Mutations in a minibinder against Ttg2D

The target is the toluene tolerance protein Ttg2D from Cardiobacteriaceae.

Target sequence: MKKILMSLALAAVSAMAFAAQPSADDAKALVEQQAKTVFTKLNANQSRYRNDPGAFSDLIKSEVLPYMDFELMSQVVLGRHWRDASAQQKADFTAAFRDLLVRVYSRGWTNYAGTPVEEAVKILSASPLDKYQRSDIRIQVRDKNGKQATVVFSVRYKGGQWKIYDVSFENVSILSSYRNSFDTEINQGGIDKLIAKIKTMKGNE

Starting binder sequence: DDDDISGLSMSEIIDKLRKKKKKVQEAIKNGKSFEELFQAINSFLPLLLHYIFYIYYAIGKGKIFRSN

A model of the two together, with the target as the first chain:
Amino acid sequence: MKKILMSLALAAVSAMAFAAQPSADDAKALVEQQAKTVFTKLNANQSRYRNDPGAFSDLIKSEVLPYMDFELMSQVVLGRHWRDASAQQKADFTAAFRDLLVRVYSRGWTNYAGTPVEEAVKILSASPLDKYQRSDIRIQVRDKNGKQATVVFSVRYKGGQWKIYDVSFENVSILSSYRNSFDTEINQGGIDKLIAKIKTMKGNE
Amino acid sequence: DDDDISGLSMSEIIDKLRKKKKKVQEAIKNGKSFEELFQAINSFLPLLLHYIFYIYYAIGKGKIFRSN
Repeated sequence: MKKILMSLALAAVSAMAFAAQPSADDAKALVEQQAKTVFTKLNANQSRYRNDPGAFSDLIKSEVLPYMDFELMSQVVLGRHWRDASAQQKADFTAAFRDLLVRVYSRGWTNYAGTPVEEAVKILSASPLDKYQRSDIRIQVRDKNGKQATVVFSVRYKGGQWKIYDVSFENVSILSSYRNSFDTEINQGGIDKLIAKIKTMKGNE
Repeated sequence: DDDDISGLSMSEIIDKLRKKKKKVQEAIKNGKSFEELFQAINSFLPLLLHYIFYIYYAIGKGKIFRSN
């Protein structure tokens, strides 16, 4: 009796754990929800966001950044240097890199012009979860002439949430590209010098 | 501004993205300096983010799923 009851309890706990596992469909829904939120705000205030980089920067901070995994991004970008960084250096780098990306986003927006998109967009797939609960979401754009290009969002399930940690265009990862740049700089001058350098760099050249 | 994409078709934006992507790939392959690789990335990334805004705009507007 006791052994049967313990076995049934263990099986029930195991089944509950499997039922609670995140799915790649949940990651796909994240992208769709985020896109609807961003579209609603941008569409309602296009002139303001185009003409005021501070307002656009605030939009990014409120509606995009909460869905980004900046700790994982920093870990990937620092690569082998992550282990040797102090907690303060990790925090300082994460803040500096986040702020750099926001400045770069603001520059990307100022070129937007408000032109309506006539092309079709399709979310092609979300890869099966790996052992780190990561998935790649492949998105295709097709123009009116049938020309196609693919963007990949790399996402991870963490703390009950799906978050984005990388973007790739046709096999070129943004984080891998920054890691290659930063690895050399850290080897030459250390992480604190890199952090200072990132803080002074502008995104609206 | 060479990153002005106002009035460009999506096909033209894709072509500019591919050109800038190749510059990033070449800078990595050829072991370019921090400044050169960082500049190539920061030239590529704003255009990519703009392209992603088009994707988000299309999804949010409901212009998704023309089946092929």

All structures and binding effects here are model predictions, and experiments might show something different.

Round 1 changes A to Y at position 58, in the binder's second helix, where alanine rests against target V121. Predicted affinity is about the same, so the starting design remains the baseline. The tyrosine keeps V121, reaches target V117 and hydrogen bonds to its backbone, but these added contacts bring no evident benefit.

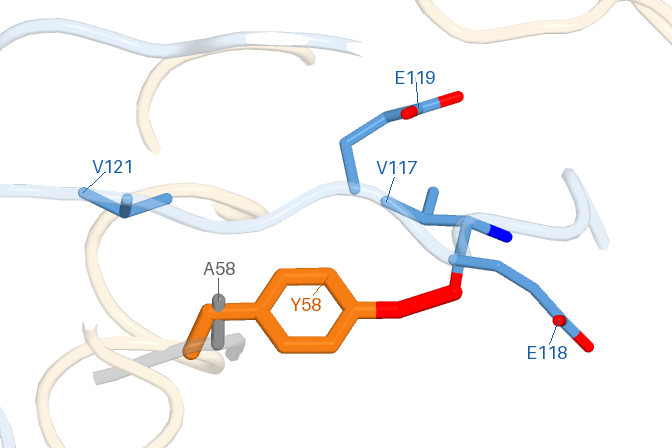
A to Y at position 58, with the old side chain in gray, the new one in orange and target V117, E118, E119 and V121 in blue. In every panel, a dashed line is a polar contact in that particular model; the text counts only contacts that most of the models share.

Round 2 tries F to A at position 44, a second-helix residue lying against target F169 and I174. The modelled interface neither improves nor deteriorates, and the mutation is dropped. Alanine makes no lasting target contact, and binder L48 also loses F169. The ring appears dispensable, perhaps because other binder residues cover the same hydrophobic patch.

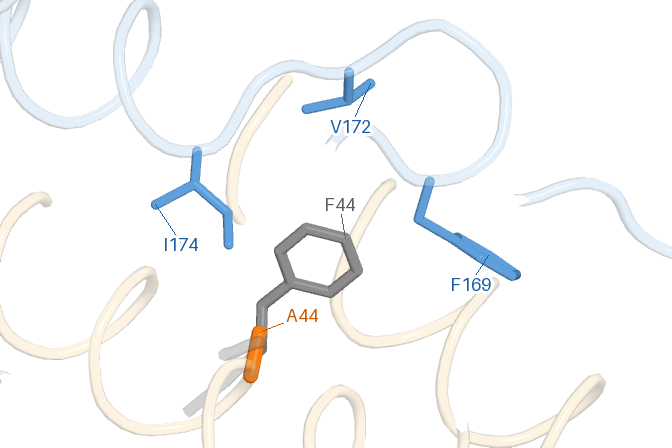
F to A at position 44, beside target F169, V172 and I174.

Round 3 combines Q to E at position 25 with I to F at position 64. Binder Q25, in the first helix, contacts target V172, while I64, in the C-terminal loop, only grazes target V121. The pair is computed to be neutral and is not kept. E25 retains V172 and F64 settles against V121, so the binder seems to engage much the same surface as before.

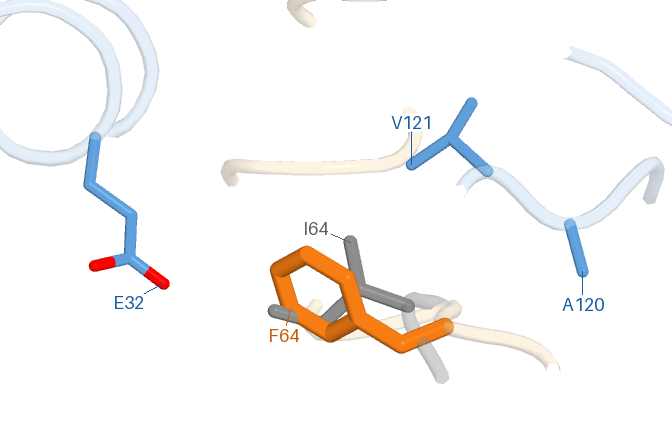
I to F at position 64, with target E32, A120 and V121.

In round 4 the mutation is M to S at position 10, where the first helix meets target E119. By the model, binding is about as likely as before, and the baseline stands. Serine hydrogen bonds to E119, a polar contact that suits the carboxylate and may offset the loss of bulk.

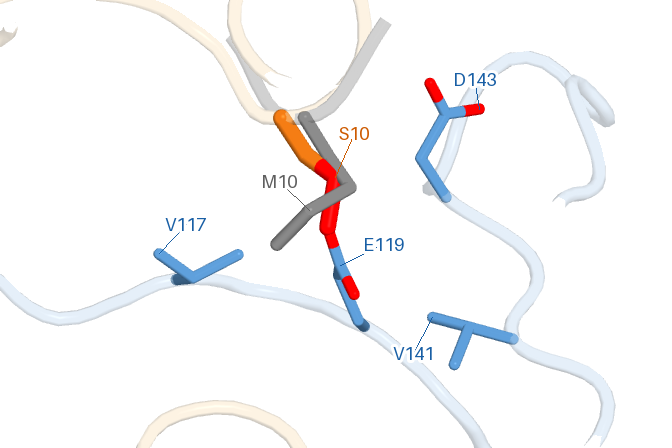
M to S at position 10, near target V117, E119, V141 and D143.

Round 5 alters the start of the second helix, with F to L at position 34 and L to R at position 37. Binder F34 sits among target S181, F182, E185, L194, K197 and M201, and L37 touches target N180 and S181. Expected affinity hardly moves, and neither mutation is retained. The smaller L34 keeps only S181 and E185, while R37 hydrogen bonds to N180. That bond may compensate for the lost packing, or this end of the interface may simply be tolerant.

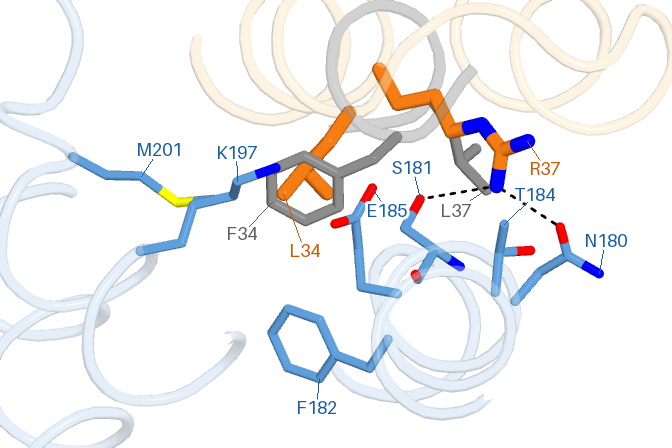
F to L at position 34 and L to R at position 37, with target residues including N180, S181, F182 and E185.

Round 6 makes R to K at position 66, a loop residue that just brushes target R142. The variant is expected to be an equally strong binder, leaving the baseline in place. Lysine makes only glancing contact with target K122, and keeping the same charge at such a peripheral site probably changes little.

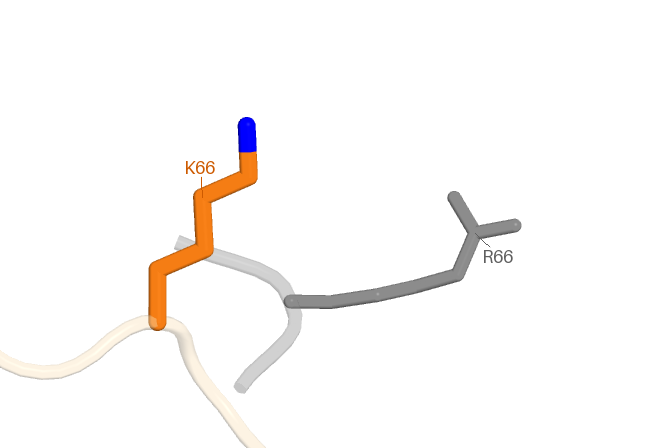
R to K at position 66, with the old binder overlaid on the new pose and no target residue near enough to draw.

Round 7 changes G to Y at position 60, near the end of the second helix, where glycine is in marginal contact with target A35, K36 and F39. The modelled interface improves, and this design becomes the baseline. The ring lies against F39 and the residue hydrogen bonds to target N43. Nearby, binder F53 gains target F39 and Y112 and binder Y56 gains target V31, although other contacts lapse, including that of binder K61 with F39. Tyrosine plausibly covers surface that glycine leaves bare, and replacing glycine may also steady the helix.

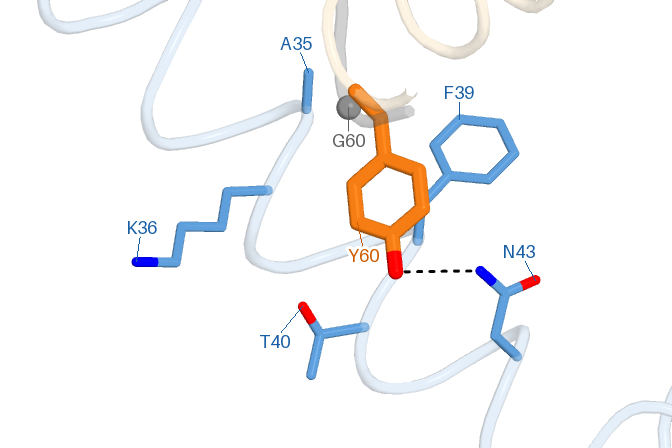
G to Y at position 60, facing target A35, K36, F39, T40 and N43.

Round 8 tests L to M at position 49, in the middle of the second helix and against target Y105. The computed effect is negligible, so leucine stays. Methionine also contacts Y105, as might be expected of a hydrophobic side chain of similar size. Binder F53 trades target F39, L42 and Y112 for target I60 without apparent net cost.

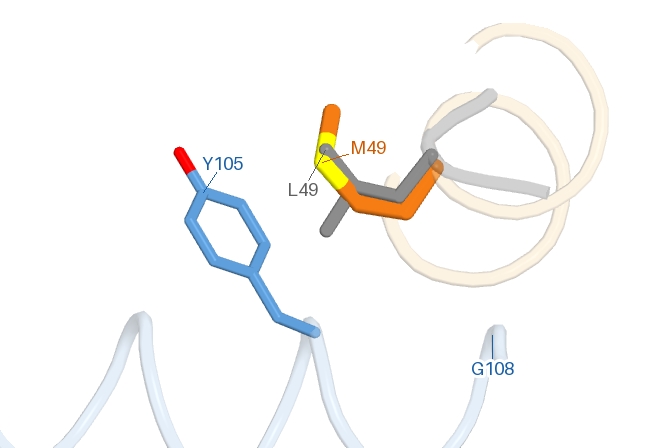
L to M at position 49, next to target Y105 and G108.

Round 9 introduces I to Y at position 59, where the second helix touches target E32, A35 and V121. The design is no more or less likely to bind, by the model, and is set aside. Tyrosine hydrogen bonds to E32, keeps V121 and reaches target I123, but it gives up A35, and binder Y60 loses its bond to target N43. The gains and losses may cancel.

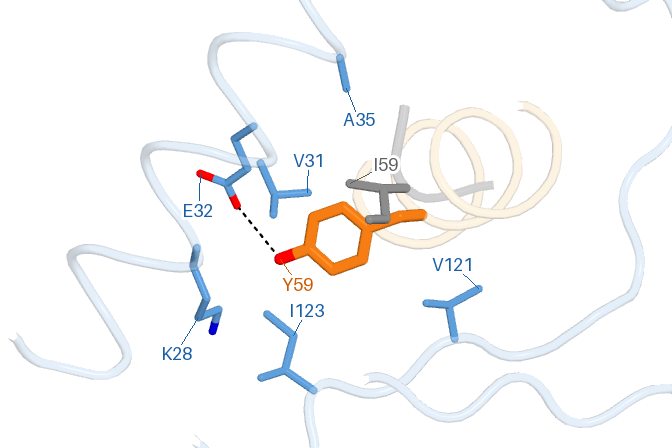
I to Y at position 59, among target K28, V31, E32, A35, V121 and I123.

Round 10 makes Y to H at position 57, a second-helix residue in contact with target F39, Y112 and V117. Predicted binding holds level, and the baseline keeps its tyrosine. Histidine preserves those contacts and adds hydrogen bonds to target N43 and Y112. Such bonds compete with water, which could explain why they yield no advantage.

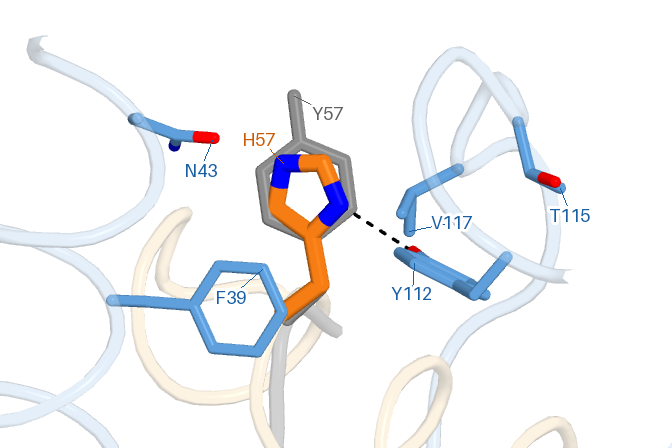
Y to H at position 57, with target F39, N43, Y112, T115 and V117.

Round 11 pairs I to T at position 28 with L to P at position 48. Binder I28, in the first helix, leans on target S177 and N180, and L48, midway along the second, on target F169 and I174. The result is expected to be a far weaker binder and is discarded. T28 scarcely reaches N180, and P48 has only a faint contact with I174. Proline is the likelier culprit, since it lacks the backbone amide hydrogen that a helix uses and could distort the main binding helix, but neither mutation is tested alone.

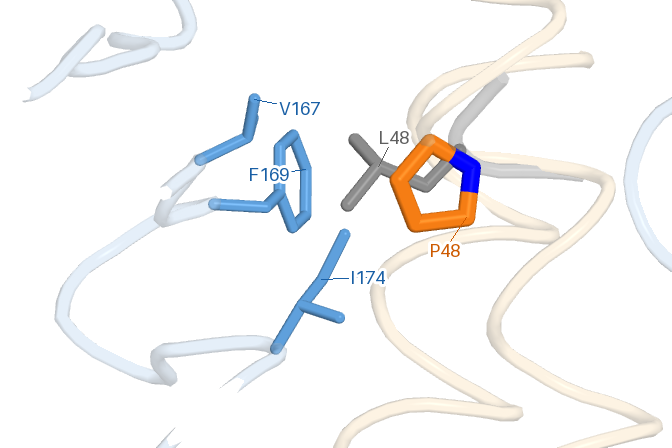
L to P at position 48, beside target V167, F169 and I174.

Round 12 tries L to F at position 49, where leucine contacts target Y105. The modelled interface is about as good as the baseline's, and the mutation is not carried forward. Phenylalanine spans target V104, Y105 and I174, while binder F44 loses I174. The larger ring may just redistribute packing. Taken with the methionine variant, this suggests a site that accepts several hydrophobic shapes.

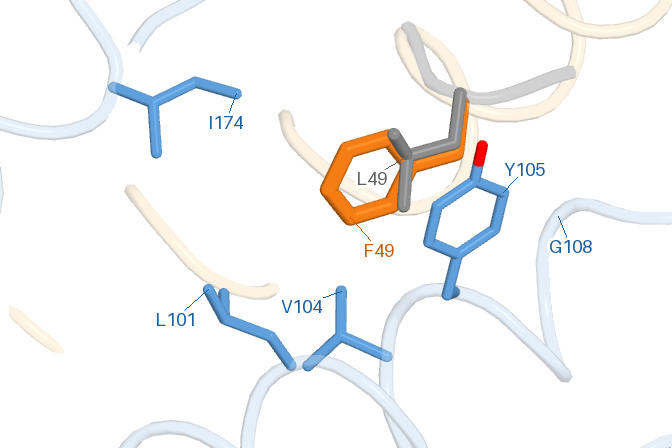
L to F at position 49, among target L101, V104, Y105, G108 and I174.

Round 13 joins F to M at position 44 with I to V at position 64. Binder F44 covers target F169 and I174, while I64 skims target V121. Together they are expected to leave affinity unchanged, and both are dropped. Methionine retains only F169, and valine is as loosely engaged as isoleucine. As with alanine earlier, position 44 seems not to need its ring.

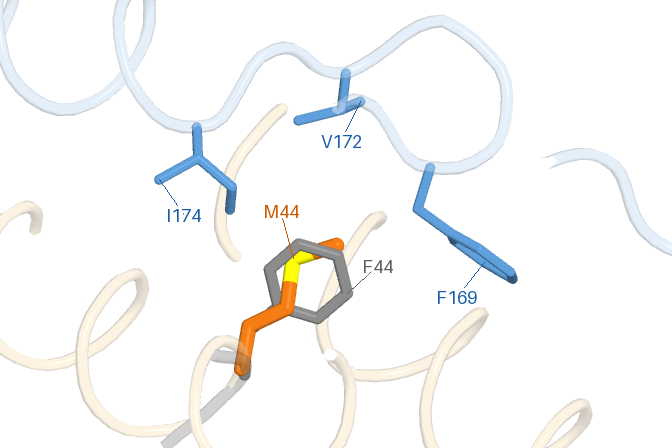
F to M at position 44, near target F169, V172 and I174.

Round 14 combines P to A at position 46 with I to F at position 64. Binder P46 lies within the second helix against target V104, and I64 still only skims target V121. The combination is computed to be favorable and becomes the baseline. A46 has little contact with V104, which binder N42 now touches, while F64 lies along target K28 and E32. Alanine may make the helix more regular, and the ring may benefit from the nonpolar stems of those charged side chains. Neither mutation can take sole credit. F64 brings no gain in round 3, where it accompanies E25 in a binder lacking Y60 and rests on V121, so any contribution from it may depend on context.

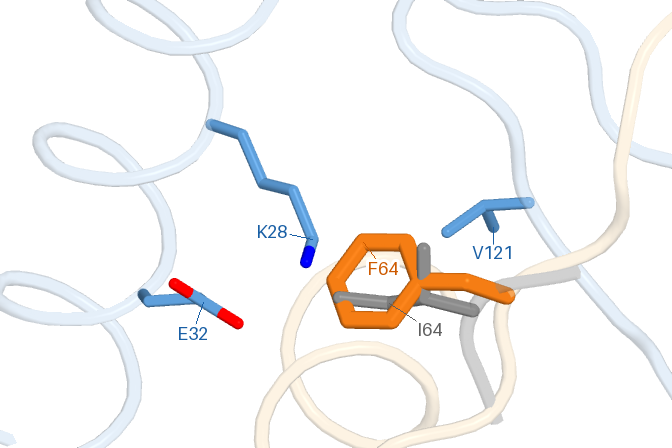
I to F at position 64, with target K28, E32 and V121.

Round 15 changes F to Y at position 64, the loop residue resting on target K28 and E32. Predicted affinity stays about level, so phenylalanine remains. Tyrosine keeps those contacts, adds target V121 and hydrogen bonds to E32. The shared aromatic ring probably matters more than the hydroxyl.

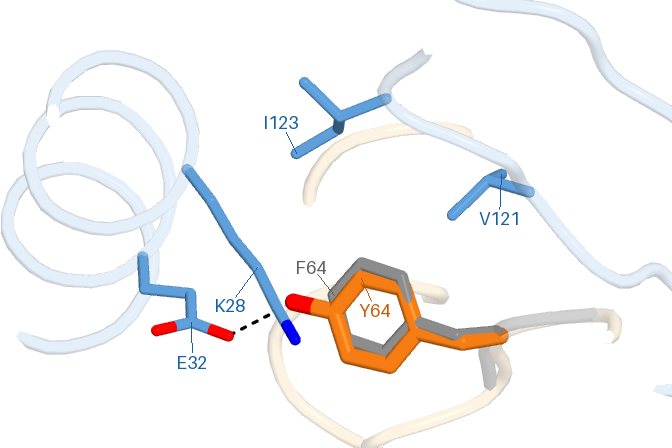
F to Y at position 64, beside target K28, E32, V121 and I123.

The best design is the one from round 14, carrying P to A at position 46, G to Y at position 60 and I to F at position 64. It is expected to be a stronger binder than the starting design, and its interface is modelled with confidence.

Final binder sequence: DDDDISGLSMSEIIDKLRKKKKKVQEAIKNGKSFEELFQAINSFLALLLHYIFYIYYAIYKGKFFRSN

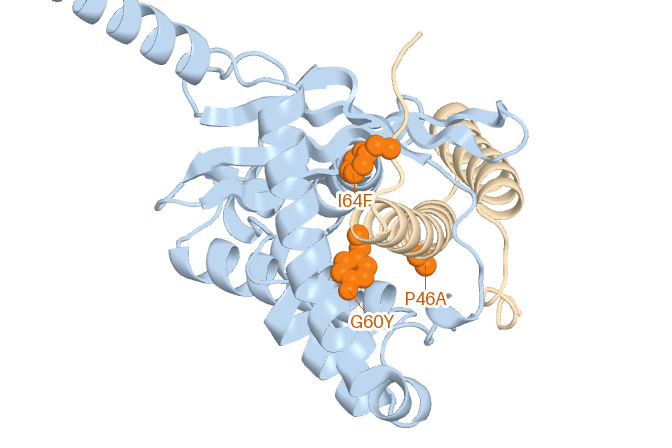
The final complex, with the target in pale blue, the binder in pale orange and the side chains that differ from the start as orange spheres.

For this target, the predictions favor a long, unbroken helix with a hydrophobic face. Binder F38, I41 and L45 gather around target Y178, binder L48, Y51, I52 and I55 cover the patch containing target V151, V167 and F169, and the aromatic F53, Y57 and Y60 of the binder meet target F39. The first helix adds salt bridges, from D15 to target K147 and from R18 and K21 to target E170. Most of these positions are never mutated, so their importance is inferred from contacts.

The clearest predicted preference is for tyrosine over glycine at binder position 60, reaching target F39 and N43. Alanine at 46 together with an aromatic ring at 64, against target K28 and E32, is also favored. Position 49 accepts leucine, methionine or phenylalanine, and position 44 tolerates smaller side chains. Extra hydrogen bonds from positions 10, 57, 58, 59 and 64 bring no predicted gain. The change to avoid is proline at 48 combined with threonine at 28, and by inference proline in the middle of the binding helix.